# Designing an antibody against a GYD family protein

The target is a GYD family protein: MPTYAAIATIETGQFQNAQELAAIWGDVRADLEAQDCDLQDAYVLLGERDVLLVFDAPDREAALQASIAAERYGIDMQTMEAMDVEKLGDVVQDL

The starting antibody Fv, numbered sequentially along each chain: VH: EVQLVESGGGLVQPGGSLRLSCAASGFKFSAYAMSWVRQAPGKGLEWVSVIWASEPINYADSVKGRFTISRHNSKNTLYLQMNSLRAEDTAVYYCARDFLGMDVWGQGTTVTVSS VL: DIVMTQSPSFLSASVGDRVTITCRASQGINEVDLAWYQQKPGKAPKLLIYAASNLQSGVPSRFSGSGSGTEFTLTISSLQPEDFATYYCQQSKVKSPYTFGQGTKLEIK

Predicted structure:
Amino acid sequence: MPTYAAIATIETGQFQNAQELAAIWGDVRADLEAQDCDLQDAYVLLGERDVLLVFDAPDREAALQASIAAERYGIDMQTMEAMDVEKLGDVVQDL
Amino acid sequence: EVQLVESGGGLVQPGGSLRLSCAASGFKFSAYAMSWVRQAPGKGLEWVSVIWASEPINYADSVKGRFTISRHNSKNTLYLQMNSLRAEDTAVYYCARDFLGMDVWGQGTTVTVSS
Amino acid sequence: DIVMTQSPSFLSASVGDRVTITCRASQGINEVDLAWYQQKPGKAPKLLIYAASNLQSGVPSRFSGSGSGTEFTLTISSLQPEDFATYYCQQSKVKSPYTFGQGTKLEIK
Repeated sequence: MPTYAAIATIETGQFQNAQELAAIWGDVRADLEAQDCDLQDAYVLLGERDVLLVFDAPDREAALQASIAAERYGIDMQTMEAMDVEKLGDVVQDL
Repeated sequence: EVQLVESGGGLVQPGGSLRLSCAASGFKFSAYAMSWVRQAPGKGLEWVSVIWASEPINYADSVKGRFTISRHNSKNTLYLQMNSLRAEDTAVYYCARDFLGMDVWGQGTTVTVSS
Repeated sequence: DIVMTQSPSFLSASVGDRVTITCRASQGINEVDLAWYQQKPGKAPKLLIYAASNLQSGVPSRFSGSGSGTEFTLTISSLQPEDFATYYCQQSKVKSPYTFGQGTKLEIK
């Protein structure tokens, strides 16, 4: 399955406590699962963006639907198809 | 294939109770939000309640305090416990899978509240 | 509650016509929360459009949605016999009650 990277910002006021944040995160994971995506890694970021997600998806449409679904929680998600850096070397060598 | 099948409707007196069930199959039930939607005879659609996979339950004001939505993920079943029923609760009740919109619906089960 | 008002409530049209149904929200809503449904007599509703403008899988391309803020439209570009039904818009803002429009009944002329 192709790998995707999503850089996200969580809009201020979408949660008031740790329990609400945990529930939003749980529903993000559920949305990925509903689209047959496999969440590989999640990172809290320092800076203007808040979260980096790395996940596999069956196709671009599934990744897009998961991104649209996140907007329901006030999460602005930019999702990009990603390639392993080692694989990039192989692609370039095979030109 | 992906299916939702409601059951538990019937005739009940005002002030009575009913429990509706919705059996789900063909999809990862635990990953989806689930809603109940009702339609009174000759009327439009009215959303009743939602239960999310991880985030909480919400209700329409007209049923809050009287109806309780719940789910049993290992049984792939959604429930609606309806208490203190009123004549205005008479409707066809649908369960729906809710992701980006309600993309799968059951056939509905009829609840009639009448003396 | 966010009130969703559809116009018109009733519409009579011929096969081949272009049809537009409008949904107005009592306050601004995020387009990702806006959906359109079709319902035929005695049947459950069917999702047509999600997130204001995205066509649900299996829905004919003659259906389209647009809009933002408080004004949303469903368009049928060339009406077919099977399109005579009642149409509903719906908003699903998280942490608020979900609401449907009152419906638009589309009848054959």

All structures and binding effects here are computed by a model, not measured.

## 1. VH L100Y

VH Leu100, in CDR-H3, packs against the target's Gln65, Ile68 and Ala69. Is binding gained or reduced with L100Y?

Predicted binding is sharply reduced, and the model cannot place the antibody reliably. Tyrosine may be too bulky and polar for this patch of helix. The starting design remains the running best.

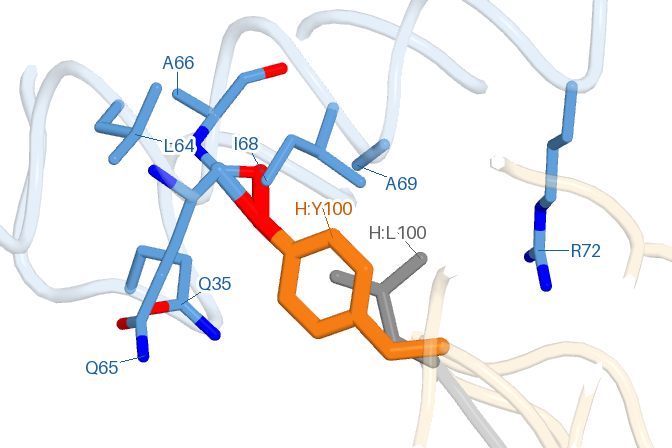
VH L100Y near target Gln65, Ile68 and Ala69, with the old side chain gray, the new one orange and target residues blue. Dashes in these pictures mark polar contacts in a single prediction; some don't hold up in repeat predictions, and the text doesn't count them.

## 2. VH S54T and VL Y50L/A51L

VH Ser54 touches target Gly26 and hydrogen-bonds through its backbone to Asp27. VL Tyr50 hydrogen-bonds to target Gln65, and VL Ala51 grazes Ile68. Could these mutations weaken the interaction?

Yes, they are predicted to weaken it greatly, leaving no trustworthy structure. Leucine cannot make tyrosine's hydrogen bond, but any of the three could be responsible.

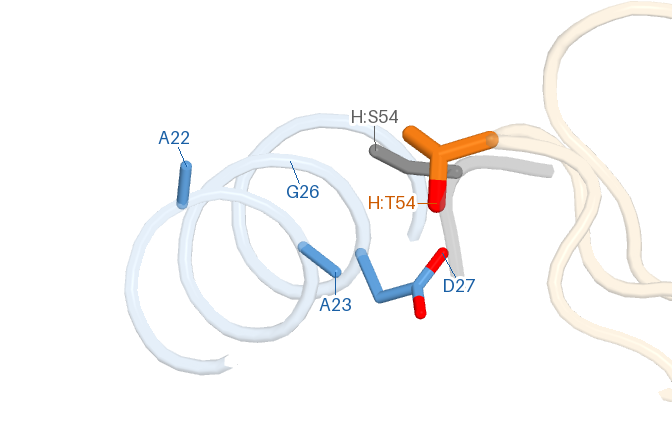
VH S54T, overlaid on the earlier pose, near target Ala23, Gly26 and Asp27.

## 3. VL K95Y

VL Lys95, in CDR-L3, forms a salt bridge with target Glu20 and a hydrogen bond to Gln14's backbone. Should K95Y be considered a gain-of-binding variant?

Yes, it gains predicted binding and becomes the running best. The tyrosine packs against target Phe15, Glu20, Ala23, Asp27 and Tyr73, and hydrogen-bonds to Asp27 and Ala23's backbone. VH Ala53 and Pro56 also pick up contacts. A broad ring with a polar tip seems to suit this mixed surface better than a flexible, charged chain.

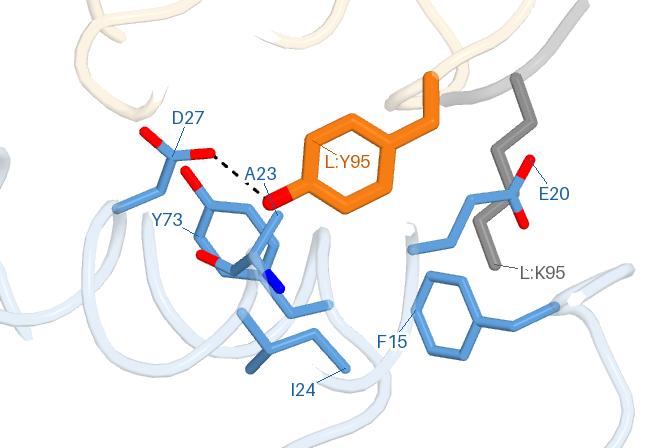
VL K95Y, with the old binder overlaid on the new pose, among target Phe15, Glu20, Ala23, Asp27 and Tyr73.

## 4. VH S30K and VL N30K/N54L

VH Ser30 has no lasting contact, VL Asn30 hydrogen-bonds to target Glu71's backbone, and VL Asn54 brushes Ile68. Does this variant bind more tightly than the running best?

Yes, more tightly in the model, so all three mutations carry forward. VL Lys30 hydrogen-bonds to target Gln14 and the backbones of Glu71 and Arg72, although VL Asp33 and Ser92 lose their bonds to Arg72. VH Lys30 and VL Leu54 only skim the target. Lysine's reach toward the end of a helix may explain the gain, but no variant isolates it.

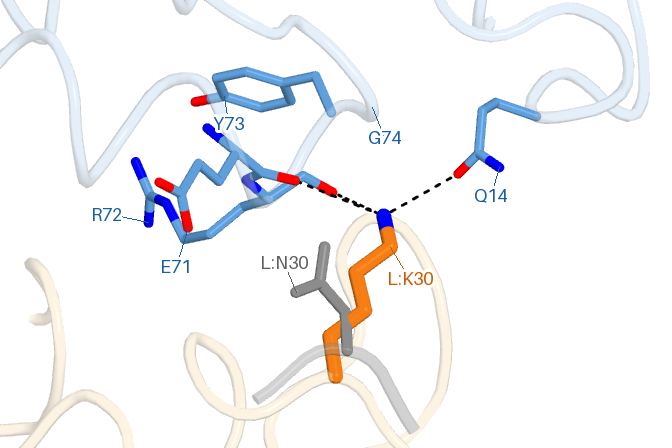
VL N30K beside target Gln14, Glu71 and Arg72.

## 5. VH A53N

VH Ala53, in CDR-H2, hydrogen-bonds through its backbone to target Asp27. Does A53N raise or lower binding?

It lowers predicted binding steeply. Asparagine packs on target Ala30, but the Asp27 bond goes, and neighboring VH Ser54 loses Ala23 and Gly26. The larger side chain probably displaces the loop from the helix.

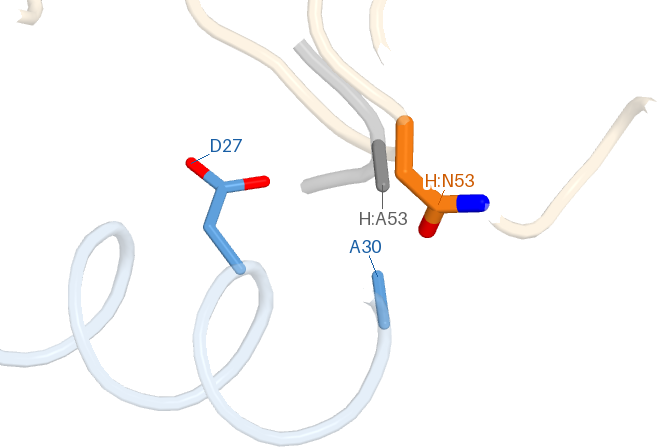
VH A53N beside target Asp27 and Ala30.

## 6. VL A51M

VL Ala51, in CDR-L2, makes only glancing contact with target Ile68. Could A51M weaken the interaction?

Yes, the model expects it to. Methionine does pack on Ile68, but VL Lys30 loses its bond to the backbone of target Arg72. Filling this space may nudge the light chain out of position.

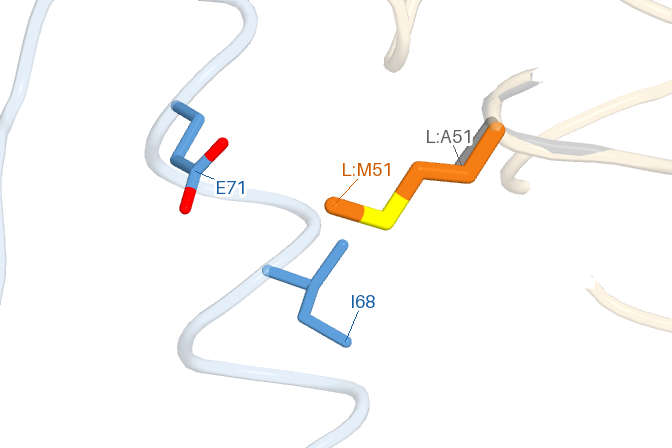
VL A51M near target Ile68 and Glu71.

## 7. VH A31G/A53R and VL L54I

VH Ala31 rests on target Glu33 and Ala34, VH Ala53 bonds to Asp27, and VL Leu54 grazes Ile68. Is this a gain-of-binding variant?

No, it suffers a large predicted loss. The arginine looks promising, with salt bridges to target Asp27 and Asp31 and a hydrogen bond to Tyr73. Yet VH Ser54 again loses Ala23 and Gly26, and the glycine gives up its packing, while the isoleucine still only grazes Ile68. Crowding at VH 53 is plausible, though the causes cannot be separated.

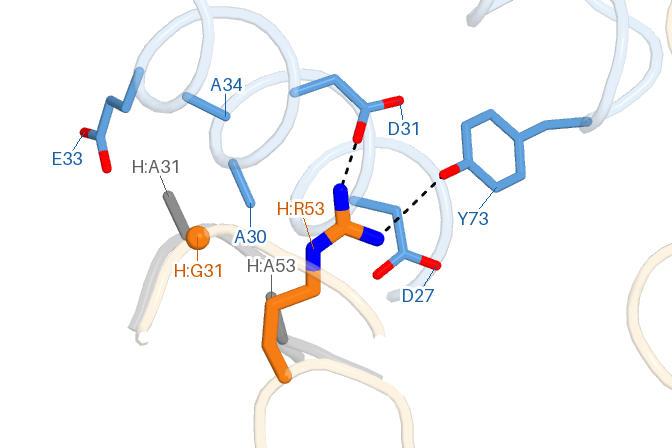
VH A31G/A53R with target Asp27, Asp31, Glu33, Ala34 and Tyr73.

## 8. VH F99T and VL A51R/Y95S

VH Phe99 packs against target Asp31, Gln35 and Ala69, and VL Ala51 lies beside Ile68. VL Tyr95 covers target Glu20, Ala23, Ile24 and Tyr73 and bonds to Asp27. Does the variant bind more tightly than the running best?

No, it is predicted to bind far less tightly, with no dependable binding geometry. Removing two aromatic rings probably strips away much of the packing, and the arginine may add crowding.

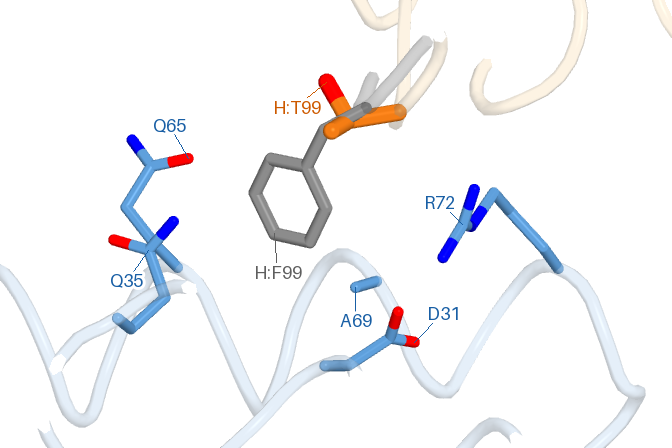
VH F99T, overlaid on the earlier pose, near target Asp31, Gln35 and Ala69.

## 9. VL Y95S

Here the only residue replaced is VL Tyr95, which spans the target from Glu20 to Tyr73 and bonds to Asp27. Is binding gained or reduced with Y95S?

Reduced, according to the model. Serine makes no stable contact, and VH Ala53, Ser54 and Pro56 lose contacts too. A hydroxyl seems of little use without the ring's reach. The drop is smaller than in variant 8, suggesting that its other mutations added harm.

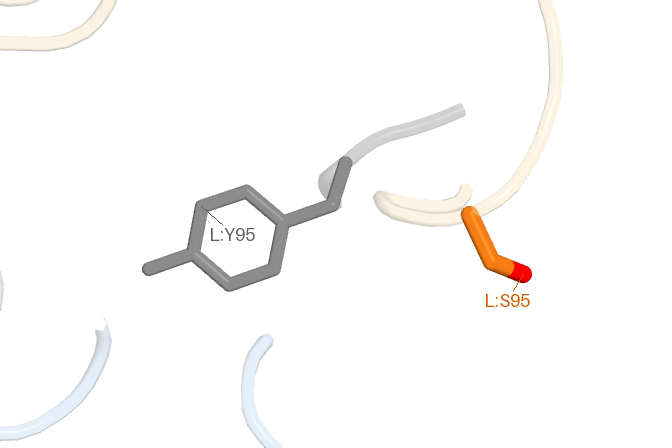
VL Y95S, with the old binder overlaid on the new pose and no target residue close enough to draw.

## 10. VH S54E/L100M and VL V32S

VH Ser54 bonds to target Ala23 and Asp27. VH Leu100 and VL Val32 both pack on target Ile68 and Arg72, reaching Ala69 and Glu71 respectively. Could this combination weaken the interaction?

Yes, severely in the prediction, and the model finds no convincing complex. Glutamate could repel Asp27, and serine offers Ile68 less nonpolar surface, but the individual effects are unknown.

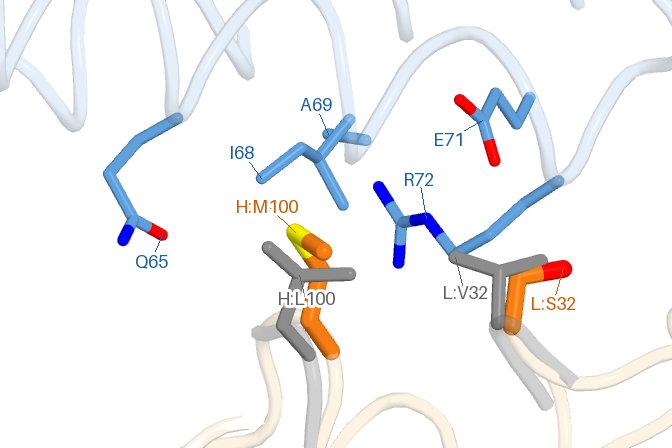
VH L100M and VL V32S, overlaid on the earlier pose, near target Ile68, Ala69, Glu71 and Arg72.

## 11. VH Y32V

VH Tyr32, in CDR-H1, packs on target Ala34 and hydrogen-bonds to its backbone. Should Y32V count as a gain-of-binding variant?

No, it loses predicted binding. Valine hardly reaches Ala34 and has no hydroxyl, so the loss could reflect packing, the hydrogen bond or both.

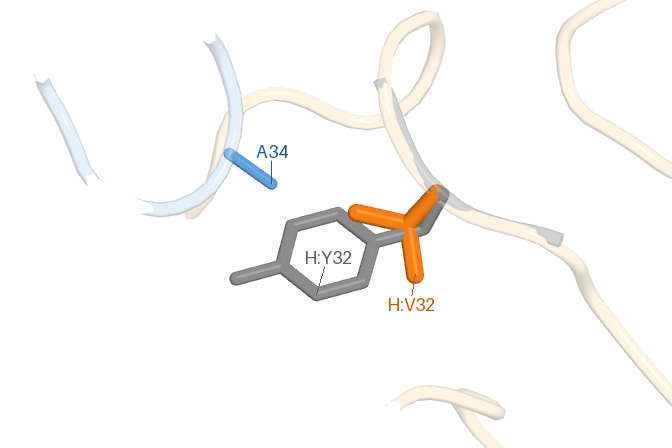
VH Y32V beside target Ala34.

## 12. VH K28R and VL Y50V/Y95K

VH Lys28 bonds to target Glu33's backbone and forms a salt bridge with Asp36. VL Tyr50 bonds to target Gln65, while VL Tyr95 packs around Ala23 and bonds to Asp27. Does this variant hold the target more tightly than the running best?

No, much less tightly in the model. Arginine keeps the Glu33 bond but misses Asp36, valine loses touch with the target, and lysine trades the ring's contacts for a salt bridge to Glu20. The reversal of variant 3 probably contributes.

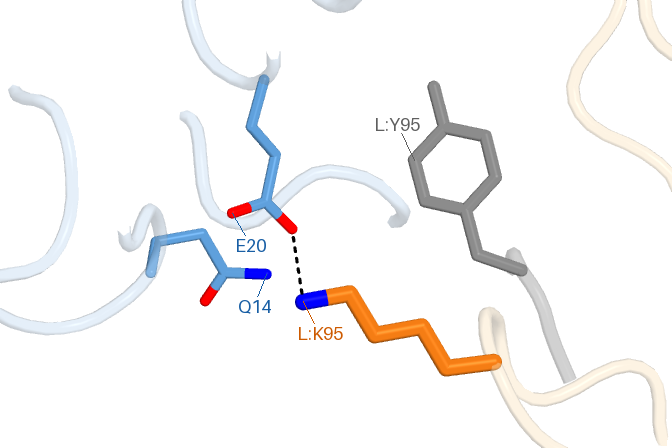
VL Y95K, with the old binder overlaid on the new pose, near target Gln14 and Glu20.

## 13. VH A53I

The backbone of VH Ala53 bonds to target Asp27. Is binding gained or reduced when isoleucine takes its place?

Predicted binding is reduced, though less than with asparagine. Isoleucine packs on target Ala30, but the Asp27 bond disappears and VH Ser54 leaves Gly26. With polar and nonpolar replacements both faring worse, size is the likely problem.

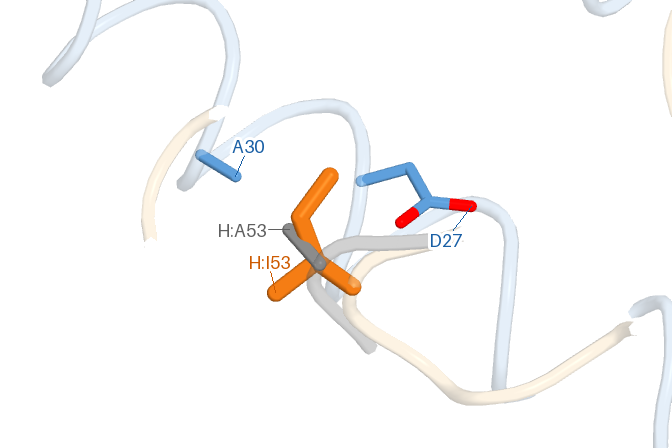
VH A53I beside target Asp27 and Ala30.

## 14. VH D103E and VL K30N/Y95K

VH Asp103 has no persistent target contact. VL Lys30 bonds to target Gln14, Glu71 and Arg72, and VL Tyr95 sits against Ala23, Ile24, Asp27 and Tyr73. Could these mutations weaken the interaction?

Yes, a large weakening is predicted. The glutamate stays clear of the target, the asparagine merely brushes Glu71, and the lysine bonds only to Gln14's backbone. The two VL reversions are the likely cause, as both give up contacts gained earlier.

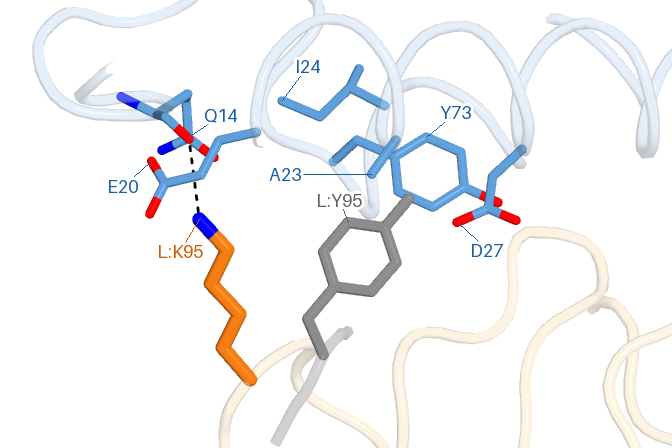
VL Y95K near target Gln14, Glu20, Ala23 and Asp27.

## 15. VH Y32L

VH Tyr32 supplies both packing and a hydrogen bond at target Ala34. Is Y32L a gain-of-binding variant?

No, binding is expected to fall. Leucine preserves the packing but cannot bond to the backbone. Together with the valine result, this suggests that tyrosine's hydroxyl matters.

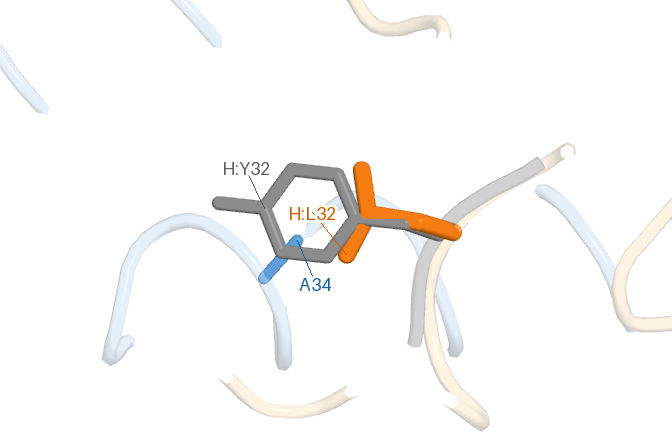
VH Y32L beside target Ala34.

## 16. VL Y50W

VL Tyr50, a framework residue, hydrogen-bonds to target Gln65. Does the Y50W variant bind more tightly than the running best?

No, less tightly by the model's estimate. Tryptophan packs on target Ile68 but drops the Gln65 bond. A larger ring apparently does not make up for a well-placed hydroxyl.

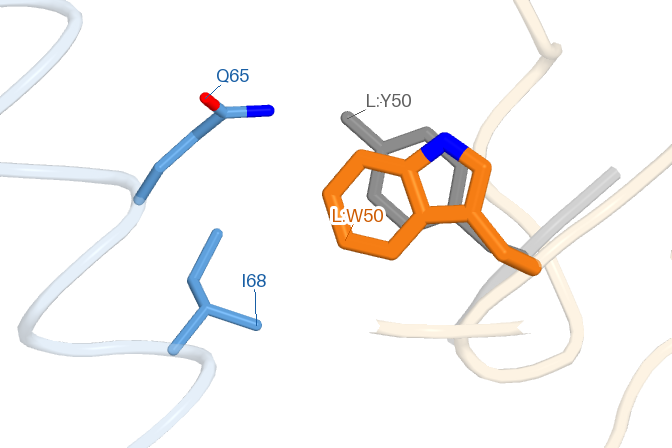
VL Y50W near target Gln65 and Ile68.

## 17. VH P56V

VH Pro56, in CDR-H2, packs against target Ala23. Is binding gained or reduced with P56V?

Gained, in the prediction, making this the running best. The contacts do not explain why: valine only grazes Ala23, VH Ser54 loses Gly26 and its bond to Ala23, and VL Lys30 loses Gln14. Removing proline may relax the loop, but that is conjecture.

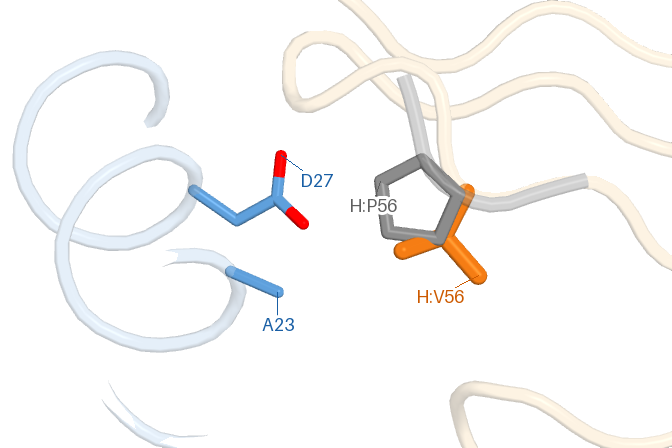
VH P56V near target Ala23 and Asp27.

## The resulting design

The best design overall carries VH S30K/P56V and VL N30K/N54L/K95Y. It is predicted to bind far better than the start, with a confidently modelled interface.

Its sequence: VH: EVQLVESGGGLVQPGGSLRLSCAASGFKFKAYAMSWVRQAPGKGLEWVSVIWASEVINYADSVKGRFTISRHNSKNTLYLQMNSLRAEDTAVYYCARDFLGMDVWGQGTTVTVSS VL: DIVMTQSPSFLSASVGDRVTITCRASQGIKEVDLAWYQQKPGKAPKLLIYAASLLQSGVPSRFSGSGSGTEFTLTISSLQPEDFATYYCQQSKVYSPYTFGQGTKLEIK

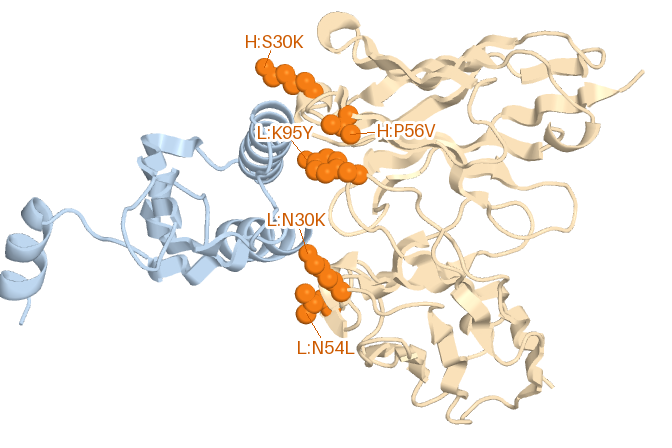
The whole final complex, with the target pale blue, the binder pale orange and side chains that differ from the start as orange spheres.

## What this target wants

Around the target's Ala23, Ile24, Asp27 and Tyr73, the predictions favor tyrosine at VL 95, which both packs and hydrogen-bonds. Next to it, they favor a small alanine at VH 53, apparently letting the loop lie close to Asp27, and valine over proline at VH 56. Tyrosines at VH 32 and VL 50 are also preferred, probably for their bonds to target Ala34 and Gln65.

The nonpolar surface around target Ile68 and Ala69 is covered by VH Phe99, VH Leu100 and VL Val32. At the edges, VL Lys30 reaches the backbones of target Glu71 and Arg72, and VH Lys28 pairs with Asp36. The favored designs keep all five, along with VH Ser54, though only Leu100 is tested alone.

The predictions argue against added bulk at VH 53, VH 100 and VL 51, and against replacing the three interface tyrosines. In these models, a new contact often fails to pay when existing hydrogen bonds are lost with it.